Mutating a minibinder against ribosomal protein bL9

The target is bL9, a protein of the large ribosomal subunit, from Peptoniphilaceae. Its binding site spans helices, strands and loops, mixing nonpolar side chains with many charged ones.

Target sequence: MKIILLKDDKNLGKAGTLTDAKDGYARNFLLPKKIAIEATEENLAMWKEEQKRLKAEENQNRENAKVLKKRLESEKLVLKVKAGDNGRLFGAITSQNIADEMKKSFGENMDKRKIVLPENIKTEGIHTVEVKLFQEISANLKVVVEGIR

The starting binder has 76 residues and two helices: MSDQLKLYIEAYKEAKPIFEAARETLDKLIDKLAEEGTKEALKEFYEHLREKYYPALEDYVELQEEIKEELKKEAQ

Modelled complex:
């Protein structure tokens, strides 16, 4: 019997998944317990429409990420901060500082959690910082830290 | 504790209640679908999965994995 899951199931898959189950198991357990519904012709048609919608959104998000990647990699993000004699910053530059500067300089609202910064930036110069955009698409952002004496 | 680990822990505390709320809504939509059995109820179910449930679940799970990986780095 073809079924559509309503809940996540370790064996059958994620909620919203179309899969096969043995007729007895579906009729006596999955359907009565509201774990699944039968993939009738009508339910299957709606499932197919939803898959098209999901794919279209994924494709649009992927294309938007490719455009943003090009933009971010074509520009430099400049932060001017106090630095000492040896080029060490008096304060560290955080993911939040980078996100704030991206909004100010590029007009881009970036979730600071998408900025991959294993350690805060503590020296002046050019730093390459990975920014996660969508799925496997990331930008290598050049962060130019200019010391002010 | 690393600055990245602190960031992930803070984000996890915010993501958890968002995921729990999305799961609660999913349960209500499942009950509504079982009661009504309409195209509209099924459409609402799919819309919630796409717009709220899976984004919240993925964010919640991803943060758990990032915290786990950061903790391994600090143990070494």
């Amino acid at each position: 019997m073809k079924i559509i899951l309503l809940k996540d199931d370790k064996n059958l898959g994620k909620a919203g998944t179309l899969t096969d189950a043995k007729d007895g198991y579906a009729r006596n357990f999955l359907l009565p317990k509201k774990i699944a519904i039968e993939a009738t012709e009508e339910n299957l048609a709606m499932w197919k429409e939803e898959q098209k919608r999901l794919k279209a959104e994924e494709n649009q998000n992927r294309e938007n990420a490719k455009v943003l990647k090009k933009r971010l990699e074509s520009e430099k993000l400049v932060l001017k901060v106090k630095a000492g004699d040896n080029g060490r910053l008096f304060g560290a530059i955080t993911s939040q500082n980078i996100a704030d500067e991206m909004k100010k300089s590029f007009g881009e609202n970036m979730d600071k959690r998408k900025i991959v910064l294993p350690e805060n930036i503590k020296t002046e110069g050019i730093h390459t910082v990975e920014v996660k955009l969508f799925q496997e698409i990331s930008a290598n952002l050049k962060v130019v830290v200019e010391g002010i004496r | 504790m690393s600055d990245q680990l602190k960031l992930y822990i803070e984000a996890y505390k915010e993501a958890k209640p968002i995921f729990e709320a999305a799961r609660e809504t999913l349960d209500k939509l499942i009950d509504k679908l079982a009661e009504e059995g309409t195209k509209e109820a099924l459409k609402e179910f799919y819309e919630h999965l796409r717009e709220k449930y899976y984004p919240a679940l993925e964010d919640y799970v991803e943060l758990q994995e990032e915290i786990k990986e950061e903790l391994k780095k600090e143990a070494q």

All structures and binding effects here are predictions from modelled interfaces, not measurements. Each variant is made from the incumbent, the best design so far. Target residues are labelled as such; all others are the binder's.

What happens on mutating leucine 7 to arginine, leucine 42 to asparagine and glutamate 66 to aspartate?

Result: The variant ranks far worse and cannot be placed reliably. Originally, Leu7 rests against target Lys112, Leu42 meets target Asn43 and Met46, and Glu66 pairs with target Lys132. Charge repulsion, lost nonpolar contact or a shorter acid could each contribute.

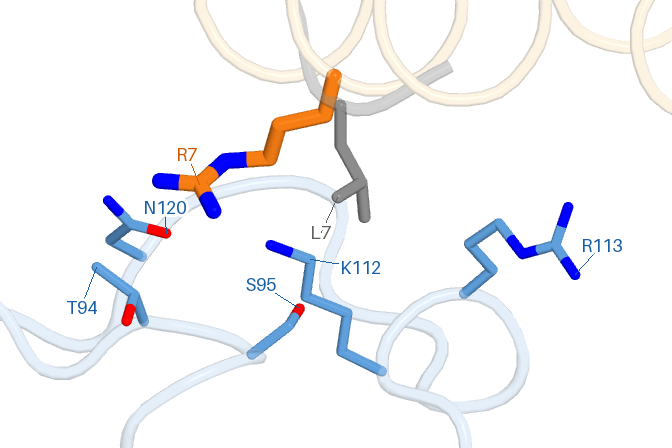
Leucine 7 to arginine, overlaid on the earlier pose near target Lys112 and Arg113, with the old side chain gray, the new orange and target residues blue. Throughout, dashed lines are the polar contacts of just the one model drawn; the text follows the consensus of the predictions, so the two can differ.

How does leucine 49 to tyrosine, in the second helix, fare?

Result: It is expected to hurt greatly. Tyr49 keeps leucine's contact with target Ala15 and adds a hydrogen bond to its backbone. However, Tyr53 loses target Asp8, and Tyr54 loses target Lys14 and Ala15, suggesting that the larger ring displaces its neighbours.

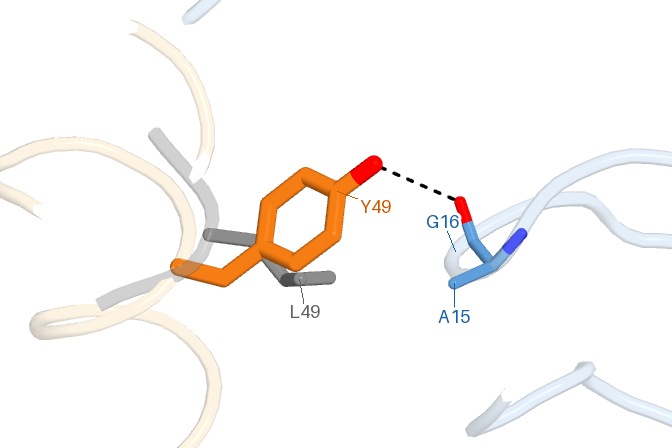
Leucine 49 to tyrosine, beside target Ala15 and Gly16.

What does isoleucine 30 to tyrosine do in the first helix?

Result: This variant outperforms the start in silico and becomes the incumbent. Like isoleucine, Tyr30 lies against target Leu6 and Lys7, but it also reaches target Lys34 and hydrogen-bonds to the target backbone at Lys33 and Lys34. These additions apparently outweigh losses elsewhere, including Asp31's salt bridge to target Lys34.

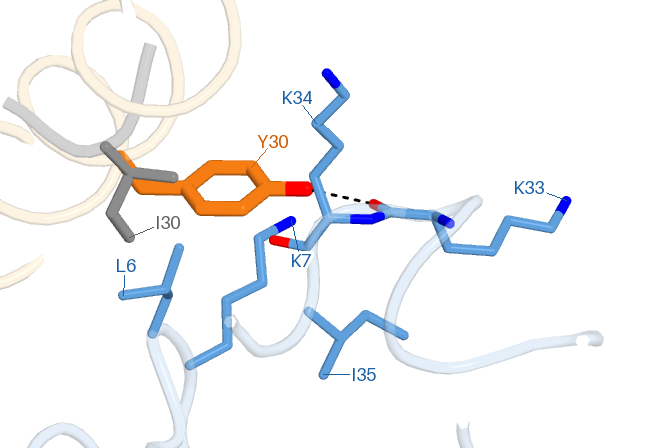
Isoleucine 30 to tyrosine, with target Leu6, Lys7, Lys33 and Lys34.

What follows from glutamine 4 to valine, tyrosine 30 to aspartate and aspartate 59 to tyrosine?

Result: The calculation strongly disfavors them and finds no dependable binding arrangement. Valine cannot reproduce Gln4's hydrogen bond to the backbone of target Leu117, aspartate lacks Tyr30's broad ring, and tyrosine lacks the charge pairing Asp59 with target Arg113. Any of these losses might matter.

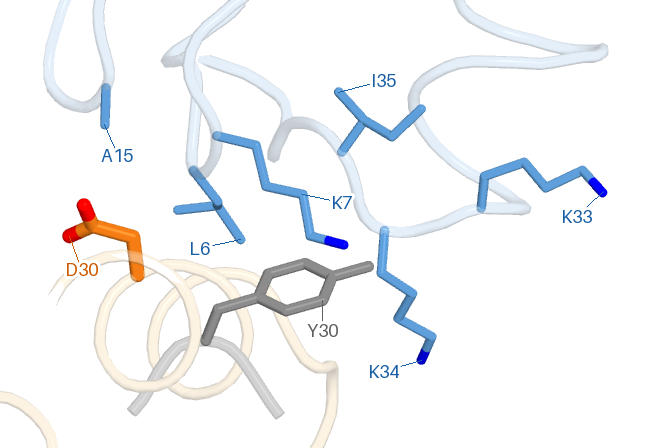
Tyrosine 30 to aspartate, overlaid on the earlier pose near target Leu6 and Lys34.

How about serine 2 to phenylalanine, tyrosine 8 to arginine and tyrosine 54 to aspartate?

Result: This is expected to be a much weaker binder, and its placement is uncertain. In the incumbent, Ser2 only grazes target Pro118, as Tyr8 does target Arg113 and Lys132. Tyr54 has more to lose, contacting target Lys14 and Leu54 and bonding to the backbone of target Ala15, but its role is not isolated.

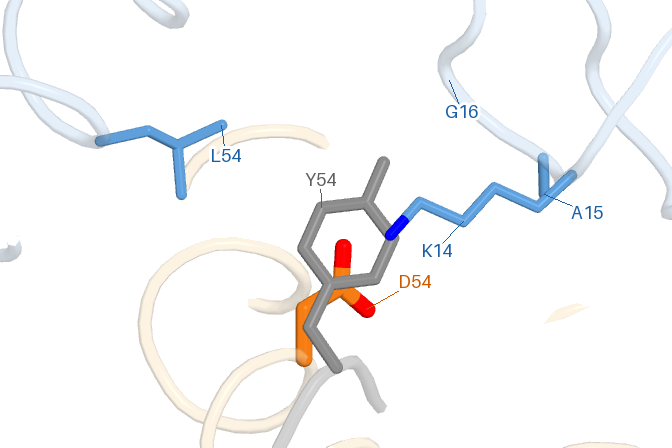
Tyrosine 54 to aspartate, overlaid on the earlier pose near target Lys14 and Ala15.

What is the effect of phenylalanine 45 to tyrosine, in the second helix?

Result: It ranks worse. Either ring touches target Leu6, and the new hydroxyl hydrogen-bonds to that residue's backbone. Perhaps the bond does not repay the cost of taking a polar group out of water.

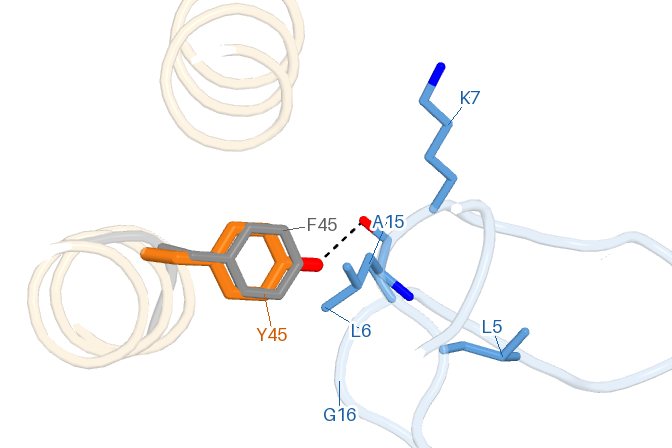
Phenylalanine 45 to tyrosine, beside target Leu5, Leu6 and Lys7.

How do glutamine 4 to asparagine, aspartate 59 to glutamine and glutamate 66 to lysine fare together?

Result: They underperform badly in silico, leaving no trustworthy model of the complex. Asp59 and Glu66 form salt bridges with target Arg113 and Lys132, so neutralizing one and reversing the other plausibly suits this basic surface poorly. Asn4 may also fall short of the target backbone.

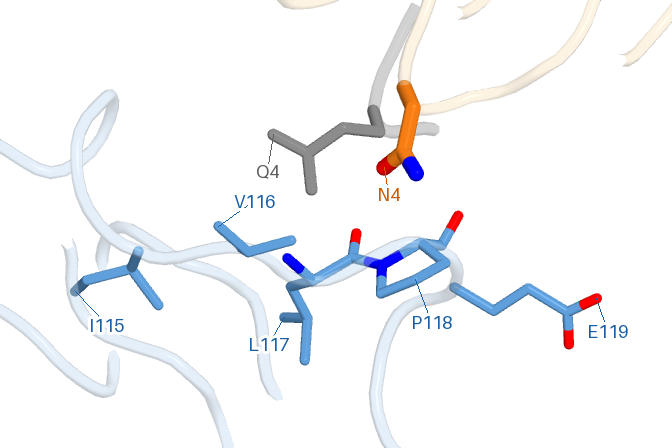
Glutamine 4 to asparagine, overlaid on the earlier pose near target Val116, Leu117 and Pro118.

What comes of alanine 11 to serine, phenylalanine 45 to leucine and arginine 50 to lysine?

Result: The variant ranks far worse, with its position unresolved. In the incumbent, Ala11 touches target Arg113, Phe45 covers target Leu6, and Arg50 bridges target Glu50 and Glu57. Even conservative mutations alter shape: leucine offers less surface, and lysine may not span both acids.

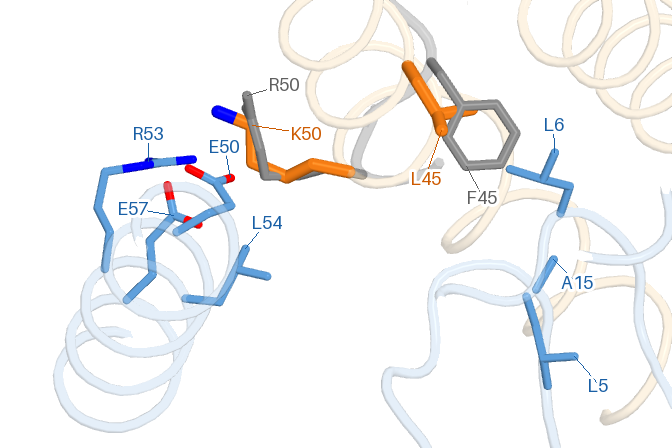
Arginine 50 to lysine and phenylalanine 45 to leucine, with target Leu6, Glu50 and Glu57.

What happens with tyrosine 30 to isoleucine, tyrosine 46 to phenylalanine and leucine 57 to lysine?

Result: The combination is favored by the calculation and becomes the incumbent. Phe46 retains contact with target Met46, Trp47 and Glu50 and adds target Ile4. Lys57 forms a salt bridge with target Asp8, where leucine has no steady partner, and Tyr54 also bonds to that acid. Restoring Ile30 gives up tyrosine's backbone bonds, while Asp31 regains its salt bridge. Better nonpolar fit at 46, charge pairing at 57, or both could explain the gain.

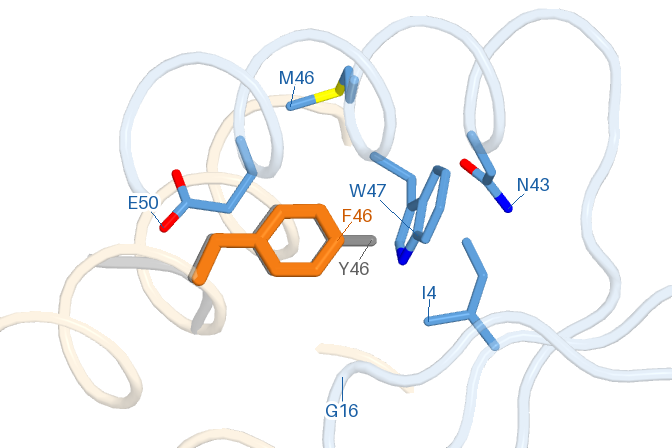
Tyrosine 46 to phenylalanine, among target Ile4, Met46, Trp47 and Glu50.

How about aspartate 31 to methionine, phenylalanine 46 to asparagine and tyrosine 54 to arginine?

Result: They are expected to hurt severely, and no reliable complex emerges. The acid facing target Lys34 disappears along with two interface rings, while Arg54 could bring positive charge near target Lys14. These effects cannot be separated.

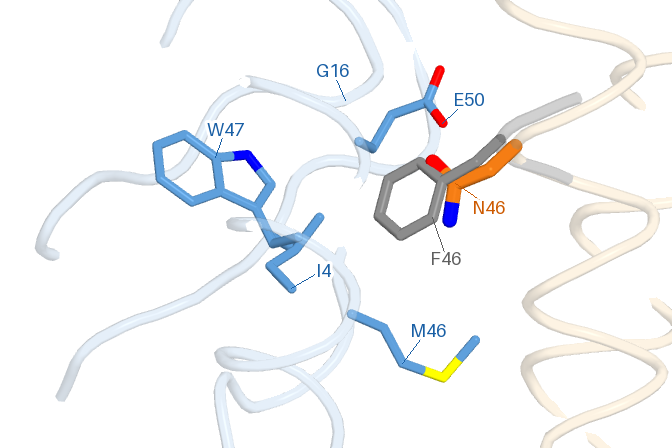
Phenylalanine 46 to asparagine, overlaid on the earlier pose near target Ile4 and Trp47.

What does phenylalanine 46 to threonine do alone?

Result: It ranks far worse. Thr46 touches and hydrogen-bonds to target Glu50 but loses the ring's contacts with target Ile4, Met46 and Trp47. Leu42 and Arg50 also lose some packing. Covering this nonpolar patch seems worth more than a polar bond.

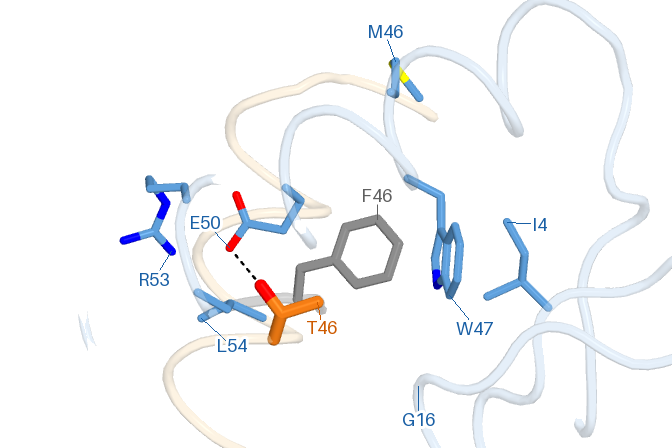
Phenylalanine 46 to threonine, with target Ile4, Met46, Trp47 and Glu50.

What follows from aspartate 3 to tyrosine, isoleucine 30 to lysine and lysine 43 to leucine?

Result: The variant is strongly disfavored by the calculation. The binder shifts, and none of the new side chains holds a steady contact. Gone are Asp3's contact with target Asn120, Ile30's with target Leu6 and Lys7, and Lys43's light touch on target Met46. Repulsion between Lys30 and nearby target lysines is one possible cause.

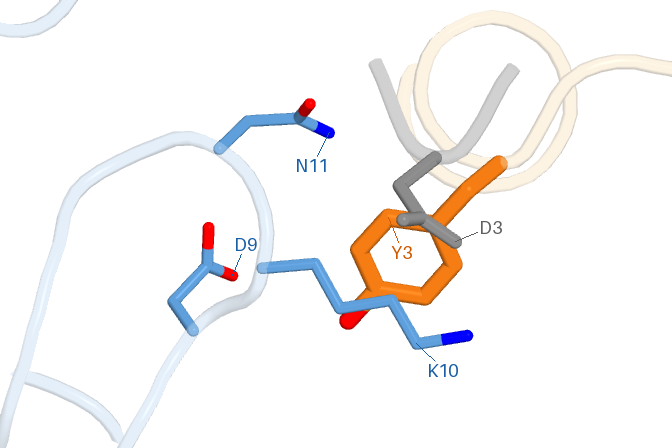
Aspartate 3 to tyrosine near target Asp9, Lys10 and Asn11, with the old binder overlaid on the new pose.

How do glutamine 4 to leucine, leucine 42 to isoleucine and glutamate 62 to aspartate fare?

Result: They underperform by a wide margin in silico, with no convincing placement. Different branching might disturb Leu42's fit against target Ile37, Asn43 and Met46, and a shorter acid might miss Glu62's partner, target Lys114. Gln4 only brushes target Leu117 and Pro118 in this incumbent.

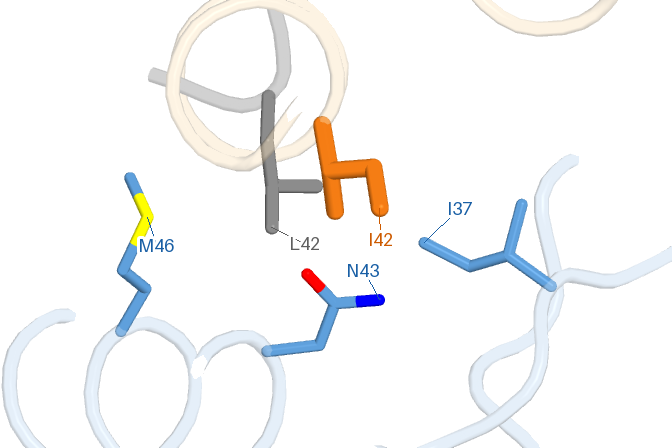
Leucine 42 to isoleucine, overlaid on the earlier pose near target Ile37, Asn43 and Met46.

What is the effect of lysine 43 to glutamate, in the second helix?

Result: It ranks about the same, so the incumbent stays. Glu43 meets target Met46 more fully than lysine does, while Lys39 loses packing against target Glu42. The sign of the charge here appears to matter little.

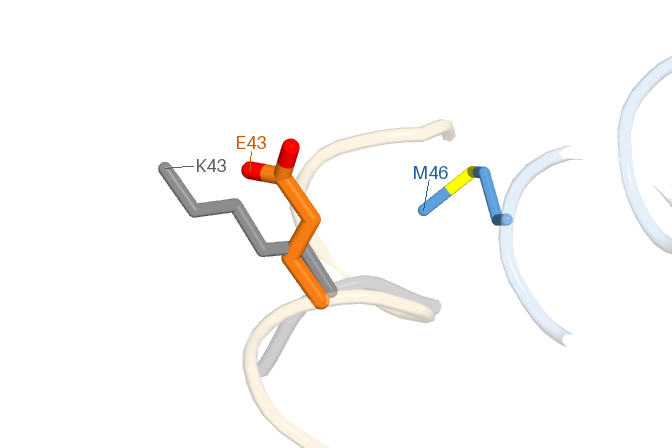
Lysine 43 to glutamate, beside target Met46.

What does glutamine 4 to leucine, early in the first helix, do alone?

Result: The variant is expected to be a far weaker binder and cannot be positioned reliably. Gln4's faint contacts with target Leu117 and Pro118 do not explain so large an effect. This mutation could by itself account for the earlier result involving Ile42 and Asp62.

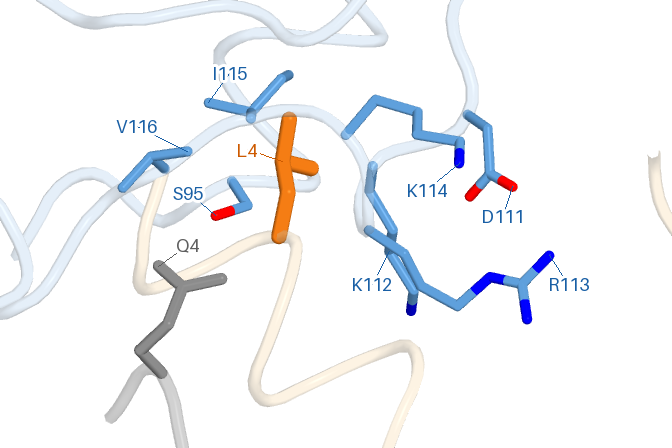
Glutamine 4 to leucine, overlaid on the earlier pose near target Lys112, Ile115 and Val116.

What comes of glutamine 4 to phenylalanine, alanine 11 to tryptophan and lysine 39 to arginine?

Result: The variant ranks far worse, and its binding geometry is uncertain. Besides the loss of Gln4, tryptophan may crowd target Arg113 where alanine fits. Arginine keeps the charge that pairs Lys39 with target Glu42, but its own effect is unknown.

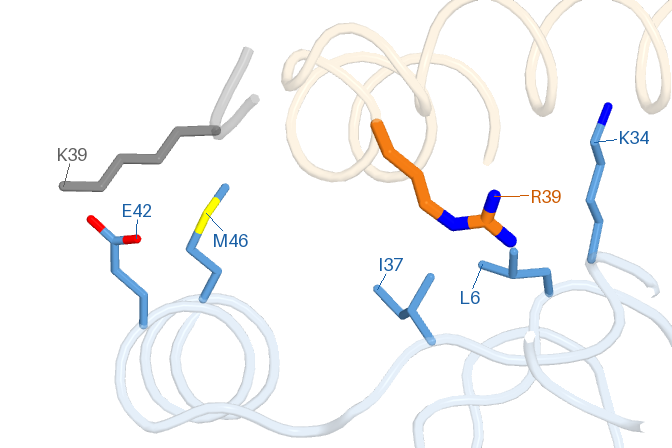
Lysine 39 to arginine, overlaid on the earlier pose near target Glu42 and Met46.

The best design overall ranks far better than the start. Its only net mutations are tyrosine 46 to phenylalanine and leucine 57 to lysine.

Final sequence: MSDQLKLYIEAYKEAKPIFEAARETLDKLIDKLAEEGTKEALKEFFEHLREKYYPAKEDYVELQEEIKEELKKEAQ

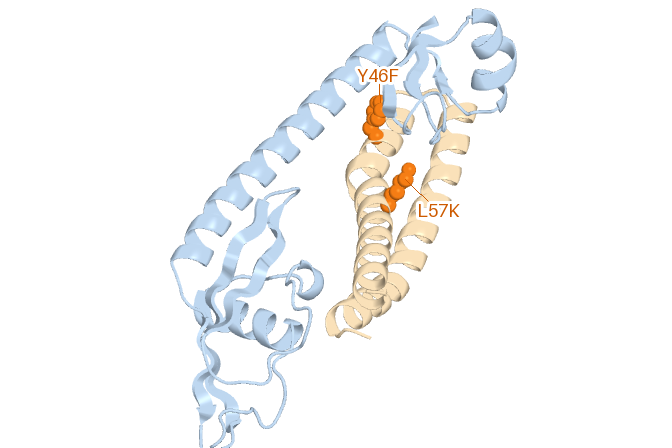
The final complex, with the target pale blue, the binder pale orange and the changed side chains, Phe46 and Lys57, as orange spheres.

For this target, the predictions favor a nonpolar centre on the binder's second helix: Phe46 against target Ile4, Met46 and Trp47, Phe45 on target Leu6, and Leu49 on target Ala15, with Leu42 alongside. Position 30 accepts isoleucine or tyrosine, with tyrosine favored in the only direct comparison.

Around that centre, the favored design places Tyr53, Tyr54 and Lys57 at target Asp8, Lys39 and Arg50 opposite target glutamates, and Asp31, Asp59 and Glu62 opposite basic target residues. Support for these comes from modelled contacts and combined mutations, so their individual worth is uncertain.

The predictions also favor keeping Gln4, while position 43 tolerates either charge. They disfavor leucine at 4, tyrosine at 45 or 49 and threonine at 46, the last three showing that a new hydrogen bond need not compensate for disturbing a nonpolar fit.